Client: The site on KhpA, an RNA-binding protein from Chloroflexota, is crowded with acidic side chains, mixed with histidines, polar residues and a few hydrophobic ones. How does an antibody Fv fit such a surface?

Consultant: It has to accommodate those charges and replace the hydrogen bonds that polar groups make with water. All structures and binding effects here are computed, not measured.

Client: The target sequence is: MERIQEFVEYIVKSLVSDHEHVLINVSEEHNTVRVNVNVAQEDIGRVIGRKGRTVNSIRSLLRVLGAESGMRVELDIE

The starting Fv, numbered sequentially along each chain, is: VH: QVQLQQSDAELVKPGASVKISCKASGYNSTKYYIHWVKQKPEQGLEWIGYITMSSGYTKYNEKFKGKATLTADKSSSTAYMQLNSLTSEDSAVYFCKMEPPGYWGQGTTLTVSS VL: DIVMTQSQKFMSTSLGNRVSVTCKASQNVFSSVAWFQQKPGQSPKTLIYSATKRFSGVPDRFTGSGSGTDFTLTINNVQSEDLAEYFCQQGFLTPETFGGGTKLEIK

This is the structural model for those sequences.
């Protein structure tokens, strides 16, 4: 749980120009960890990347981290 | 427009507990953190932790685990910090800070005297 | 913990001058730095966020620059109301940490 939040915070804050408007909510229900990421409008493209490549890479790594703990990880960028 | 109003100064005895409040007004969202910061006279600022208003998720500076407990009431837009087992080392001004945006509360002075 | 170092504790200047307050992070914090102004007996007020972005209501004579490990707050055309202490803060990794402060005096 804390590992997932730290990983997402590190990556997202490294990609954006407006760190003050980074908000990361992590919640757990059942066997699912939900990660909601809010960023400034100007930074959405940086987090998603061309054709979604950046966000999908983040999701792939989160899947690996979640699997080690028997958890599904879902990532939403808003 | 956005205002963070903290509870009044406290004078307490060692060993007691105190609960400091921080009420946000003028902001129509729960999508923010409330950070808590300690400042002693002639010393720097220390980050205590944050609470996420929308979910109640908390993160603490390791130095303050067991000392501070952060809670929130979304319906009243109020965050709370409880400080336990008070000693003279806990005497300080305590600030809350909203993020985003980075507005500060006015501070709450805590005096712990024997 | 990331250490934020403000090497000058005190600075003196005259009205109308330019001053620069520096802050160095012990490791890369990218642009996750804020600057605060604190006058005696008052709470801090945010001047700069994200290293370079001016907070609402802050005069344009305050500018922030830098990224990575080296950050600067510049005050152009210093005014009498700028007598205060200035702090940097990193928000990249928890625990978030503050610089030790730089007190600006006006001769």

Each candidate is compared with the reference, the best design so far. What happens with light Ser50→Asp?

Consultant: It is expected to hurt. In CDR-L2, serine hydrogen-bonds to target Asp18 and the His19 backbone. The candidate has no reliable pose, but a small, neutral side chain probably suits this acidic loop, where aspartate risks repulsion.

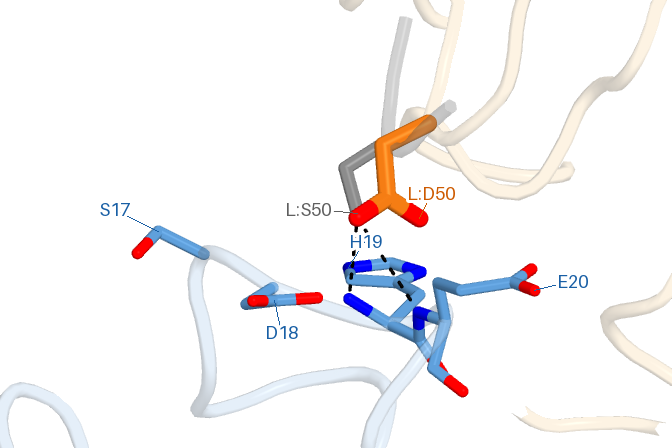
Light Ser50→Asp is shown with target Ser17 through Glu20, with the old side chain gray, the new one orange and target residues blue. Throughout, dashed lines are the polar contacts of just the one model drawn; the text goes by what most predictions agree on, which may be fewer bonds.

Client: What about light Phe30→Ile, Ser31→Gln and Phe92→Trp?

Consultant: That candidate ranks worse. In the reference, light Phe30 rests against target Ser14, light Ser31 grazes target His19, and light Phe92 lies against target Tyr10 and Lys13. Reshaping these side chains may spoil the fit, but the new pose is too uncertain to tell.

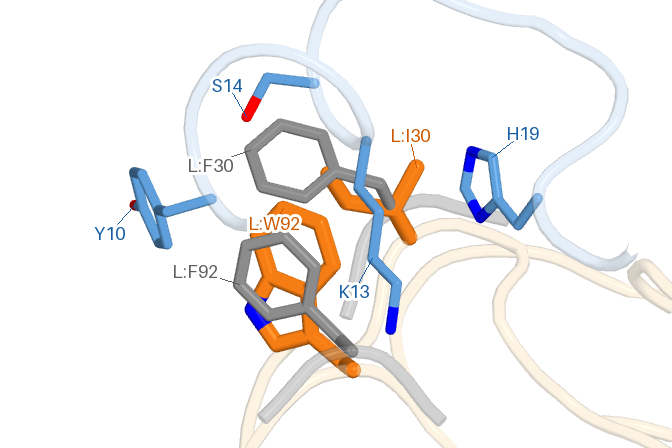
Light Phe92→Trp and Phe30→Ile appear with target Tyr10, Lys13, Ser14 and His19.

Client: And heavy Tyr57→Phe with light Ser31→Thr and Phe92→Tyr?

Consultant: Predicted binding is greatly reduced. Heavy Tyr57, which sits against target Gln5, loses its hydroxyl, while the light-chain residues gain a methyl and a hydroxyl. Without a dependable pose, I cannot say which small change matters.

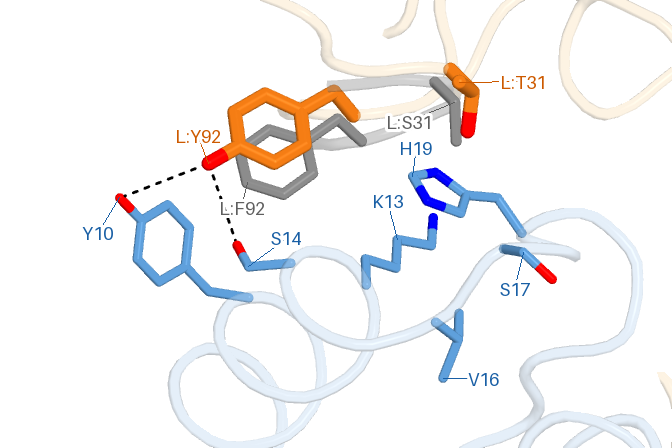
Light Phe92→Tyr and Ser31→Thr are drawn with target Tyr10, Lys13, Ser14 and His19.

Client: How do heavy Ser55→Asn and Lys59→His fare with light Phe30→Leu?

Consultant: The predicted effect is negative. Heavy Ser55 only skims target Asn25, but heavy Lys59 forms salt bridges with target Glu2 and Glu6. Shorter, mostly neutral histidine would replace it poorly, though the unresolved pose and accompanying substitutions leave the cause open.

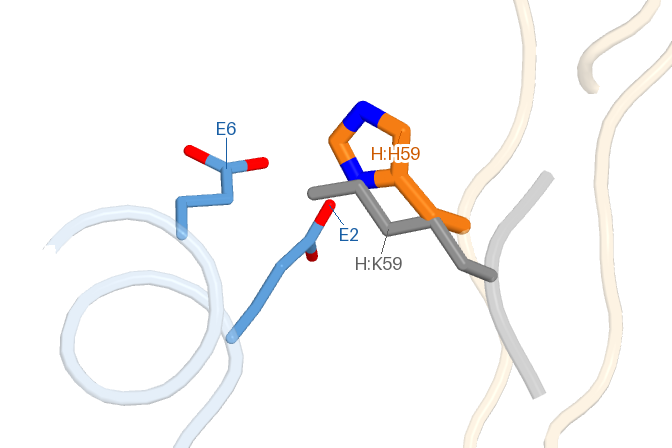
Heavy Lys59→His is shown beside target Glu2 and Glu6.

Client: What of heavy Tyr32→Asp and Lys59→Ser?

Consultant: They are expected to hurt badly. Heavy Tyr32 makes only glancing contact with target Leu23. No trustworthy pose emerges, but adding an acid while removing the lysine makes the binder more negative, plausibly a liability against this surface.

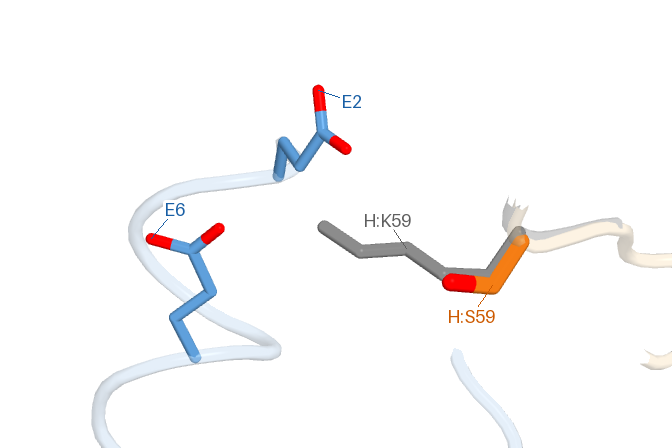
Heavy Lys59→Ser, laid onto the earlier design's pose, appears with target Glu2 and Glu6.

Client: Suppose we pair heavy Tyr33→Phe with light Ser31→Thr?

Consultant: The pair ranks far worse. In CDR-H1, Tyr33 lies against target Leu23 and hydrogen-bonds to the Ile24 backbone. Phenylalanine lacks the hydroxyl for that bond, a possible cause, although the pose is uncertain and the threonine may contribute.

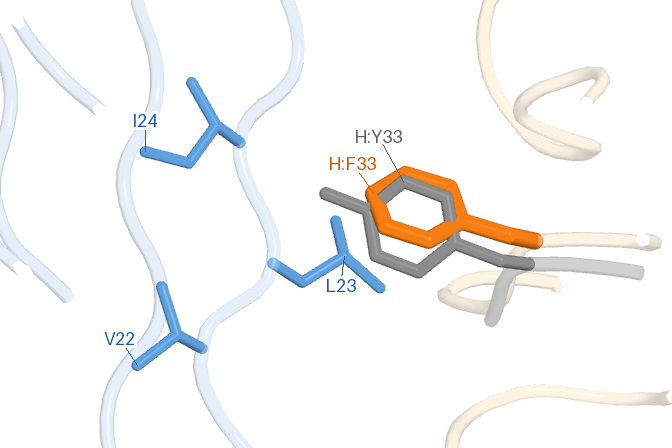
Heavy Tyr33→Phe is drawn with target Val22, Leu23 and Ile24.

Client: What does heavy Glu99→Gln do?

Consultant: It is predicted to improve binding greatly, and it becomes the reference. In CDR-H3, glutamate hardly touches target Glu20. Glutamine nestles against that residue and hydrogen-bonds to its backbone, while heavy Pro100 loses contact with it. The likely explanation is that a similarly sized amide removes charge repulsion and supplies a hydrogen-bond donor.

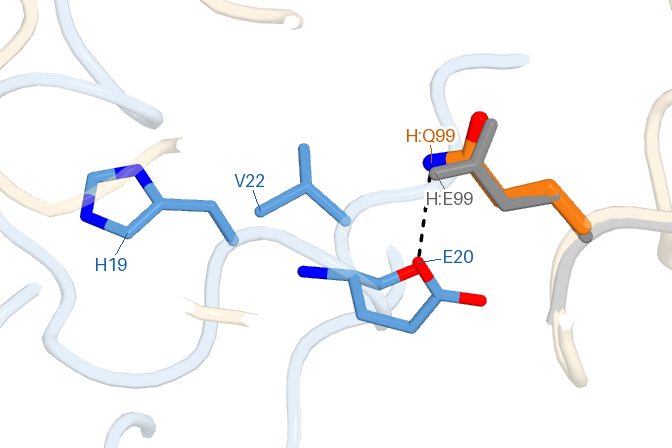
Heavy Glu99→Gln is shown with target His19, Glu20 and Val22.

Client: How about heavy Tyr33→Asp, Ser54→Ala and Gly102→Leu?

Consultant: Predicted binding is sharply reduced. Heavy Asp33 scarcely reaches target Leu23 and misses the Ile24 backbone, while heavy Ala54 cannot hydrogen-bond to target Asn25. Heavy Leu102 touches target Glu20 without glycine's backbone bond, and heavy Gln99 loses its bond there too. These combined polar losses probably matter.

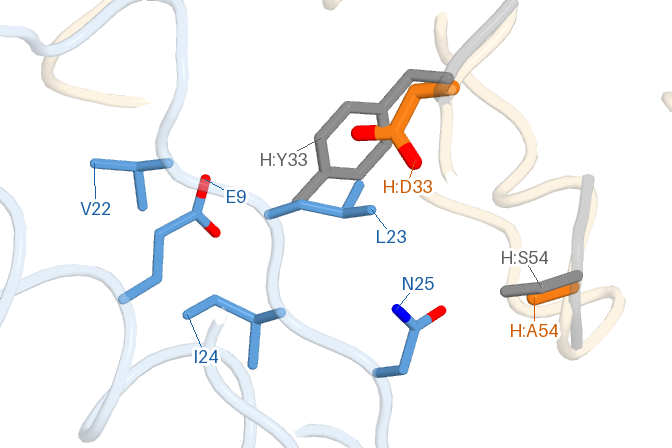
Heavy Tyr33→Asp and Ser54→Ala appear with target Glu9, Leu23, Ile24 and Asn25.

Client: And heavy Pro100→Ile?

Consultant: It ranks worse. Isoleucine keeps proline's contact with target His21 and adds Leu23, while heavy Tyr33 gains a bond to the target Val22 backbone. Those contacts do not explain the result; perhaps proline's rigidity helps shape CDR-H3.

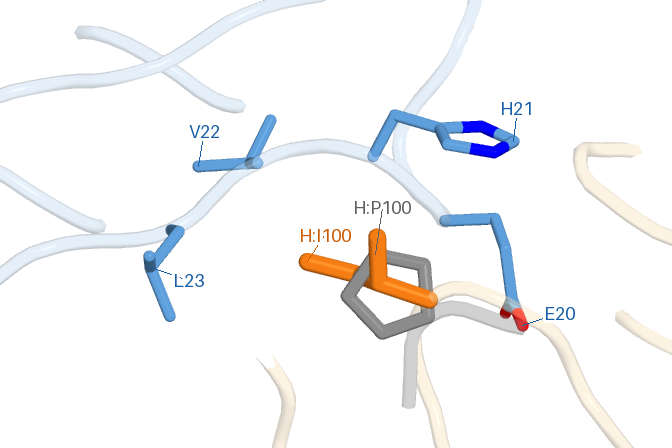
Heavy Pro100→Ile is drawn with target Glu20 through Leu23.

Client: What follows from heavy Tyr33→Phe and Tyr57→Arg?

Consultant: The predicted effect is strongly negative. Heavy Phe33 still covers target Leu23 but loses the bond to the Ile24 backbone. Heavy Arg57 meets target Met1 instead of Gln5, forming no salt bridge despite its charge. Either change could be responsible.

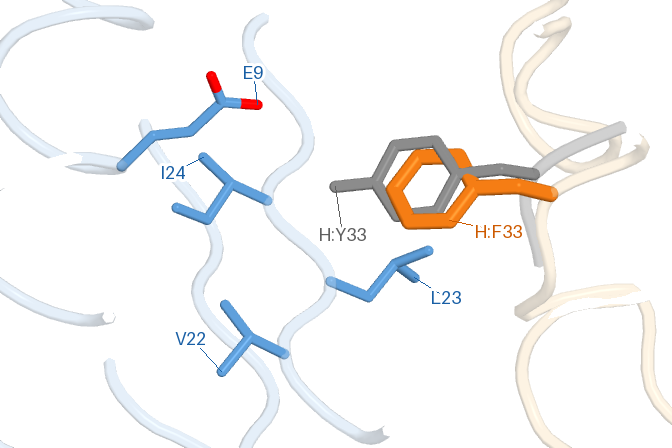
Heavy Tyr33→Phe is shown with target Glu9, Val22, Leu23 and Ile24.

Client: What about heavy Lys31→Arg and Tyr33→Phe with light Phe30→Gly?

Consultant: Together they are predicted to impair binding severely. Arginine preserves lysine's contact with target Leu23 and salt bridge to Glu78. Suspicion therefore falls on heavy Phe33, again missing the backbone bond, and light Gly30, which gives up the contact with target Ser14.

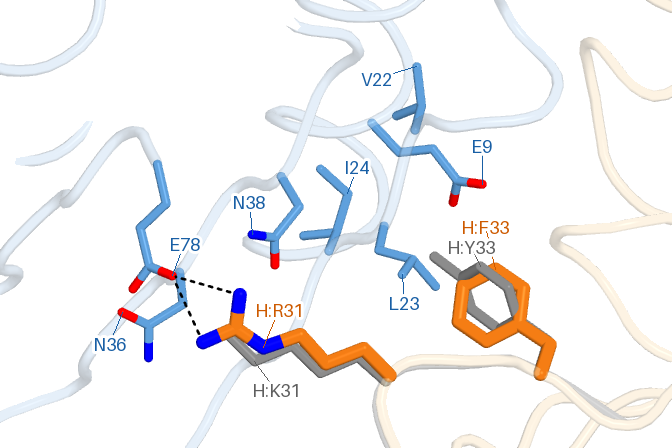
Heavy Lys31→Arg and Tyr33→Phe appear with target Leu23, Ile24 and Glu78.

Client: How do light Tyr49→His, Ser50→Asn and Leu93→Phe compare?

Consultant: They are expected to hurt. At framework position 49, histidine keeps tyrosine's contact with target Glu20 but loses His21. Asparagine retains serine's bond to the target His19 backbone, but not those to Asp18 or the Glu20 backbone. Light Phe93 leaves target Tyr10. New contacts from light Ser32 and Phe92 apparently fail to compensate.

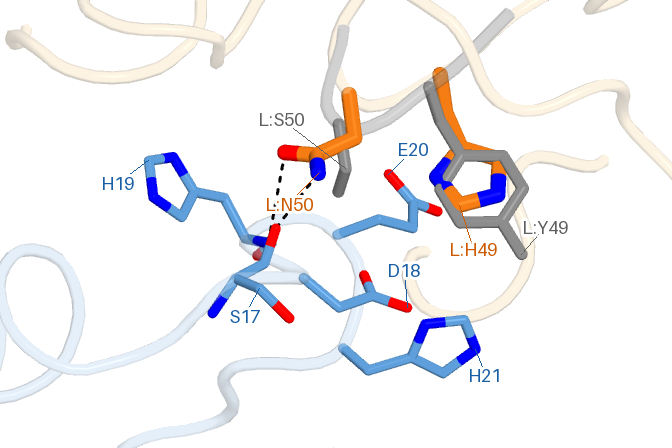
Light Ser50→Asn and Tyr49→His are drawn with target Ser17 through His21.

Client: And light Tyr49→Lys, Phe92→Ile and Leu93→Ile?

Consultant: This candidate ranks far worse. Light Lys49 forms a salt bridge with target Asp18 and a hydrogen bond to His21, and both isoleucines still touch target Tyr10. However, heavy Gln99 and Gly102 lose their bonds to target Glu20, and light Ser50 its bond to Asp18. New charge pairs seem a poor trade for that network.

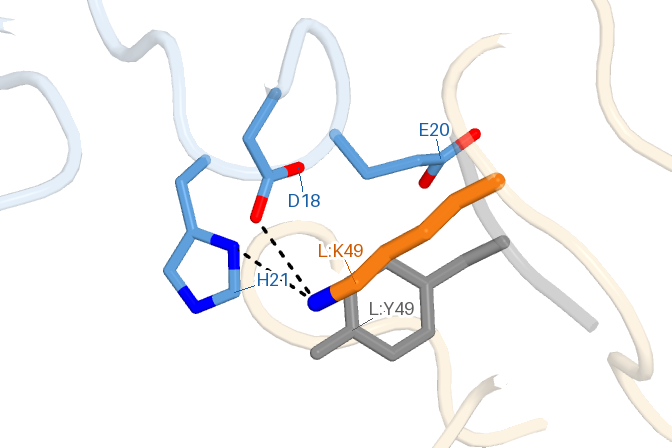
Light Tyr49→Lys is shown with target Asp18, Glu20 and His21.

Client: What happens with heavy Ser54→Leu and light Phe30→Arg?

Consultant: Predicted binding is improved, and both pass into the reference. Leucine replaces serine's hydrogen bond to target Asn25 with packing. Arginine only brushes target Tyr10, Ser14 and His19. Meanwhile, heavy Gln99 gains a bond to the target Val22 backbone, and heavy Pro100 reaches target Glu20 and Leu23. Better seating of CDR-H3 may explain the gain, but neither substitution can be credited alone.

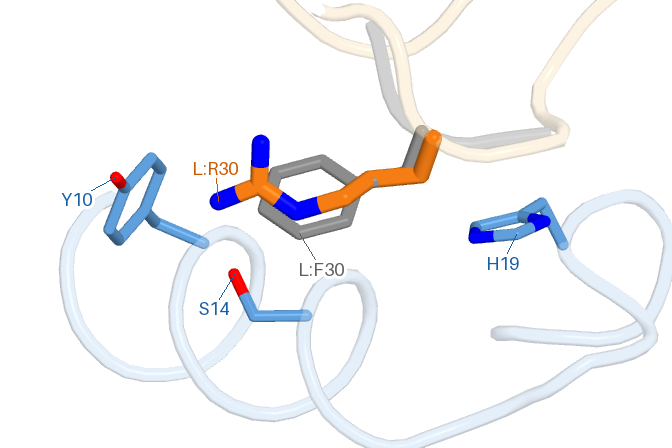
Light Phe30→Arg appears with target Tyr10, Ser14 and His19.

Client: What of heavy Gly102→Ser and light Ser50→Arg?

Consultant: The predicted effect is negative. Heavy Ser102 adds a hydrogen bond to target Glu20. Light Arg50 reaches target Ser17 and forms a salt bridge with Glu42, but abandons serine's bonds to target Asp18 and the loop backbone. The recently gained CDR-H3 contacts also vanish, suggesting that extra bulk unsettles the fit.

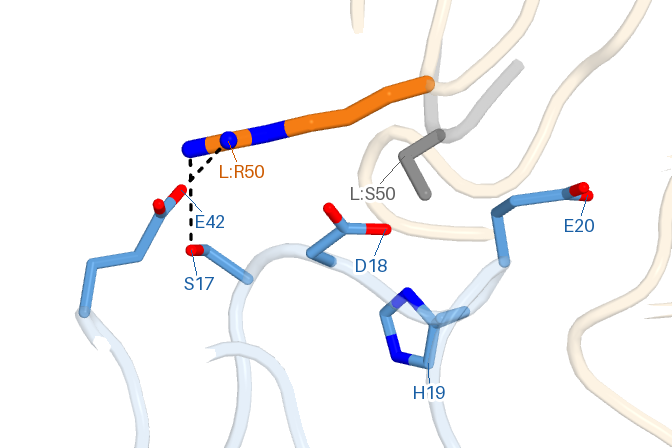
Light Ser50→Arg is drawn with target Ser17 through Glu20, plus Glu42.

Client: How about heavy Tyr33→Phe, Met98→His and Pro101→Lys?

Consultant: They are predicted to impair binding. Heavy Phe33 touches target Leu23 and Ile24 without the hydrogen bond. Heavy positions 98 and 101 start at the fringe of target Glu20; histidine stays there, and lysine finds no stable partner. Heavy Pro100 and Gly102 lose their hold on that glutamate, perhaps because their loop shifts.

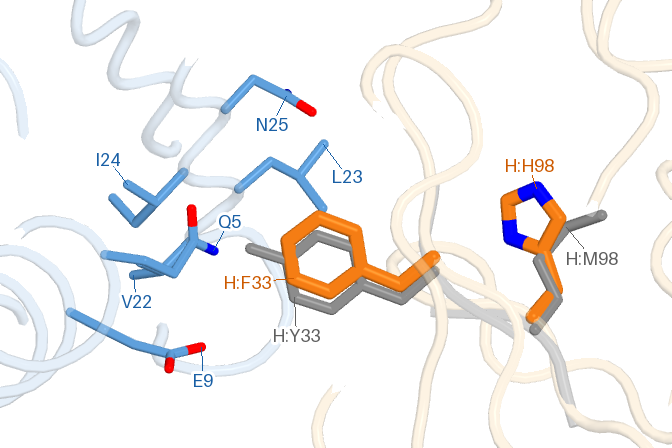
Heavy Tyr33→Phe and Met98→His are shown with target Glu9 and Val22 through Asn25.

Client: And heavy Gly102→Phe with light Gly91→Asp and Leu93→Met?

Consultant: Predicted binding is much reduced. Heavy Phe102 and light Asp91 keep the glycines' backbone bonds to target Glu20 and Lys13, respectively. But light Met93 leaves target Tyr10, and heavy Gln99, heavy Pro100 and light Tyr49 each lose some packing. Side chains at the glycine positions may crowd the interface.

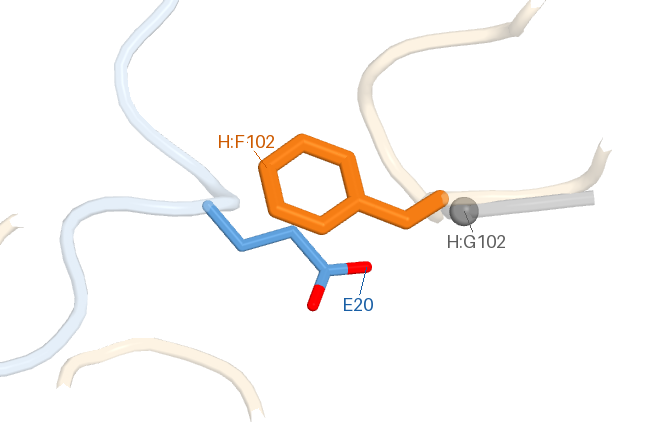
Heavy Gly102→Phe appears beside target Glu20.

Client: What about heavy Ser55→Thr with light Ser32→Ala and Glu96→Tyr?

Consultant: They are expected to help, and become the reference. Threonine packs against target Asn25, where serine makes a hydrogen bond, and alanine keeps the contact with target His19. Light Tyr96 hydrogen-bonds to target Lys13, which glutamate hardly reaches, and heavy Lys31 gains a bond to target Asn36. Removing another acid may contribute, though the effects cannot be separated.

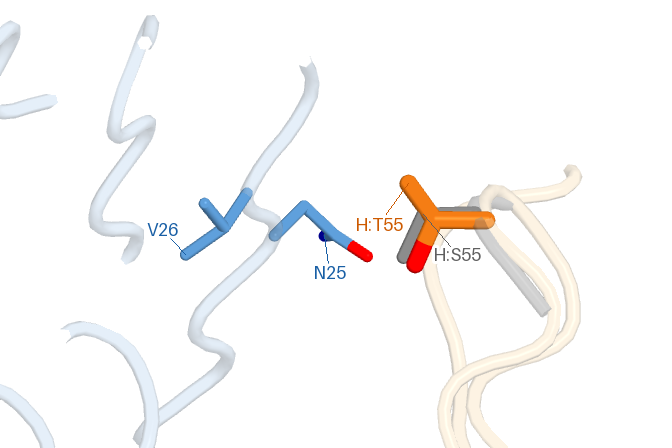
Heavy Ser55→Thr is drawn with target Asn25 and Val26.

Client: Which design is best overall?

Consultant: That last candidate, which ranks far better than the start and has a confidently predicted interface. It carries heavy Ser54→Leu, Ser55→Thr and Glu99→Gln, with light Phe30→Arg, Ser32→Ala and Glu96→Tyr.

Its sequence is: VH: QVQLQQSDAELVKPGASVKISCKASGYNSTKYYIHWVKQKPEQGLEWIGYITMLTGYTKYNEKFKGKATLTADKSSSTAYMQLNSLTSEDSAVYFCKMQPPGYWGQGTTLTVSS VL: DIVMTQSQKFMSTSLGNRVSVTCKASQNVRSAVAWFQQKPGQSPKTLIYSATKRFSGVPDRFTGSGSGTDFTLTINNVQSEDLAEYFCQQGFLTPYTFGGGTKLEIK

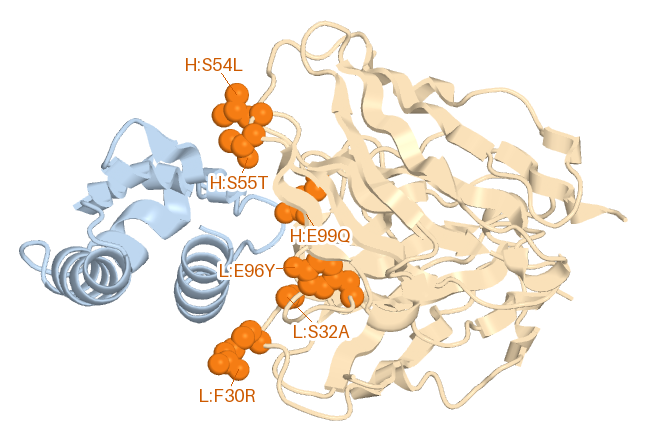
The final complex shows the target in pale blue, the binder in pale orange and the side chains that differ from the start as orange spheres.

Client: So what does this target want?

Consultant: The predictions favor neutral hydrogen-bonding partners along the target's Asp18 to Val22 loop, most clearly glutamine at heavy 99. They also favor small serine at light 50, with heavy Pro100, heavy Gly102 and light Tyr49 fitting around target Glu20 and His21.

Along the target's strand, they favor heavy Tyr33 for both ring and hydroxyl; every candidate replacing it ranks worse, although always with other substitutions. Heavy Leu54 and Thr55 offer packing against target Asn25. On the helix, the favored design places heavy Lys59 by target Glu6, light Phe92 and Leu93 against target Tyr10, and light Gly91 and Tyr96 within hydrogen-bonding reach of target Lys13.

The predictions argue against acids facing the acidic loop and, less directly, against bulk at the contacting glycines or new salt bridges that come at the cost of existing backbone hydrogen bonds.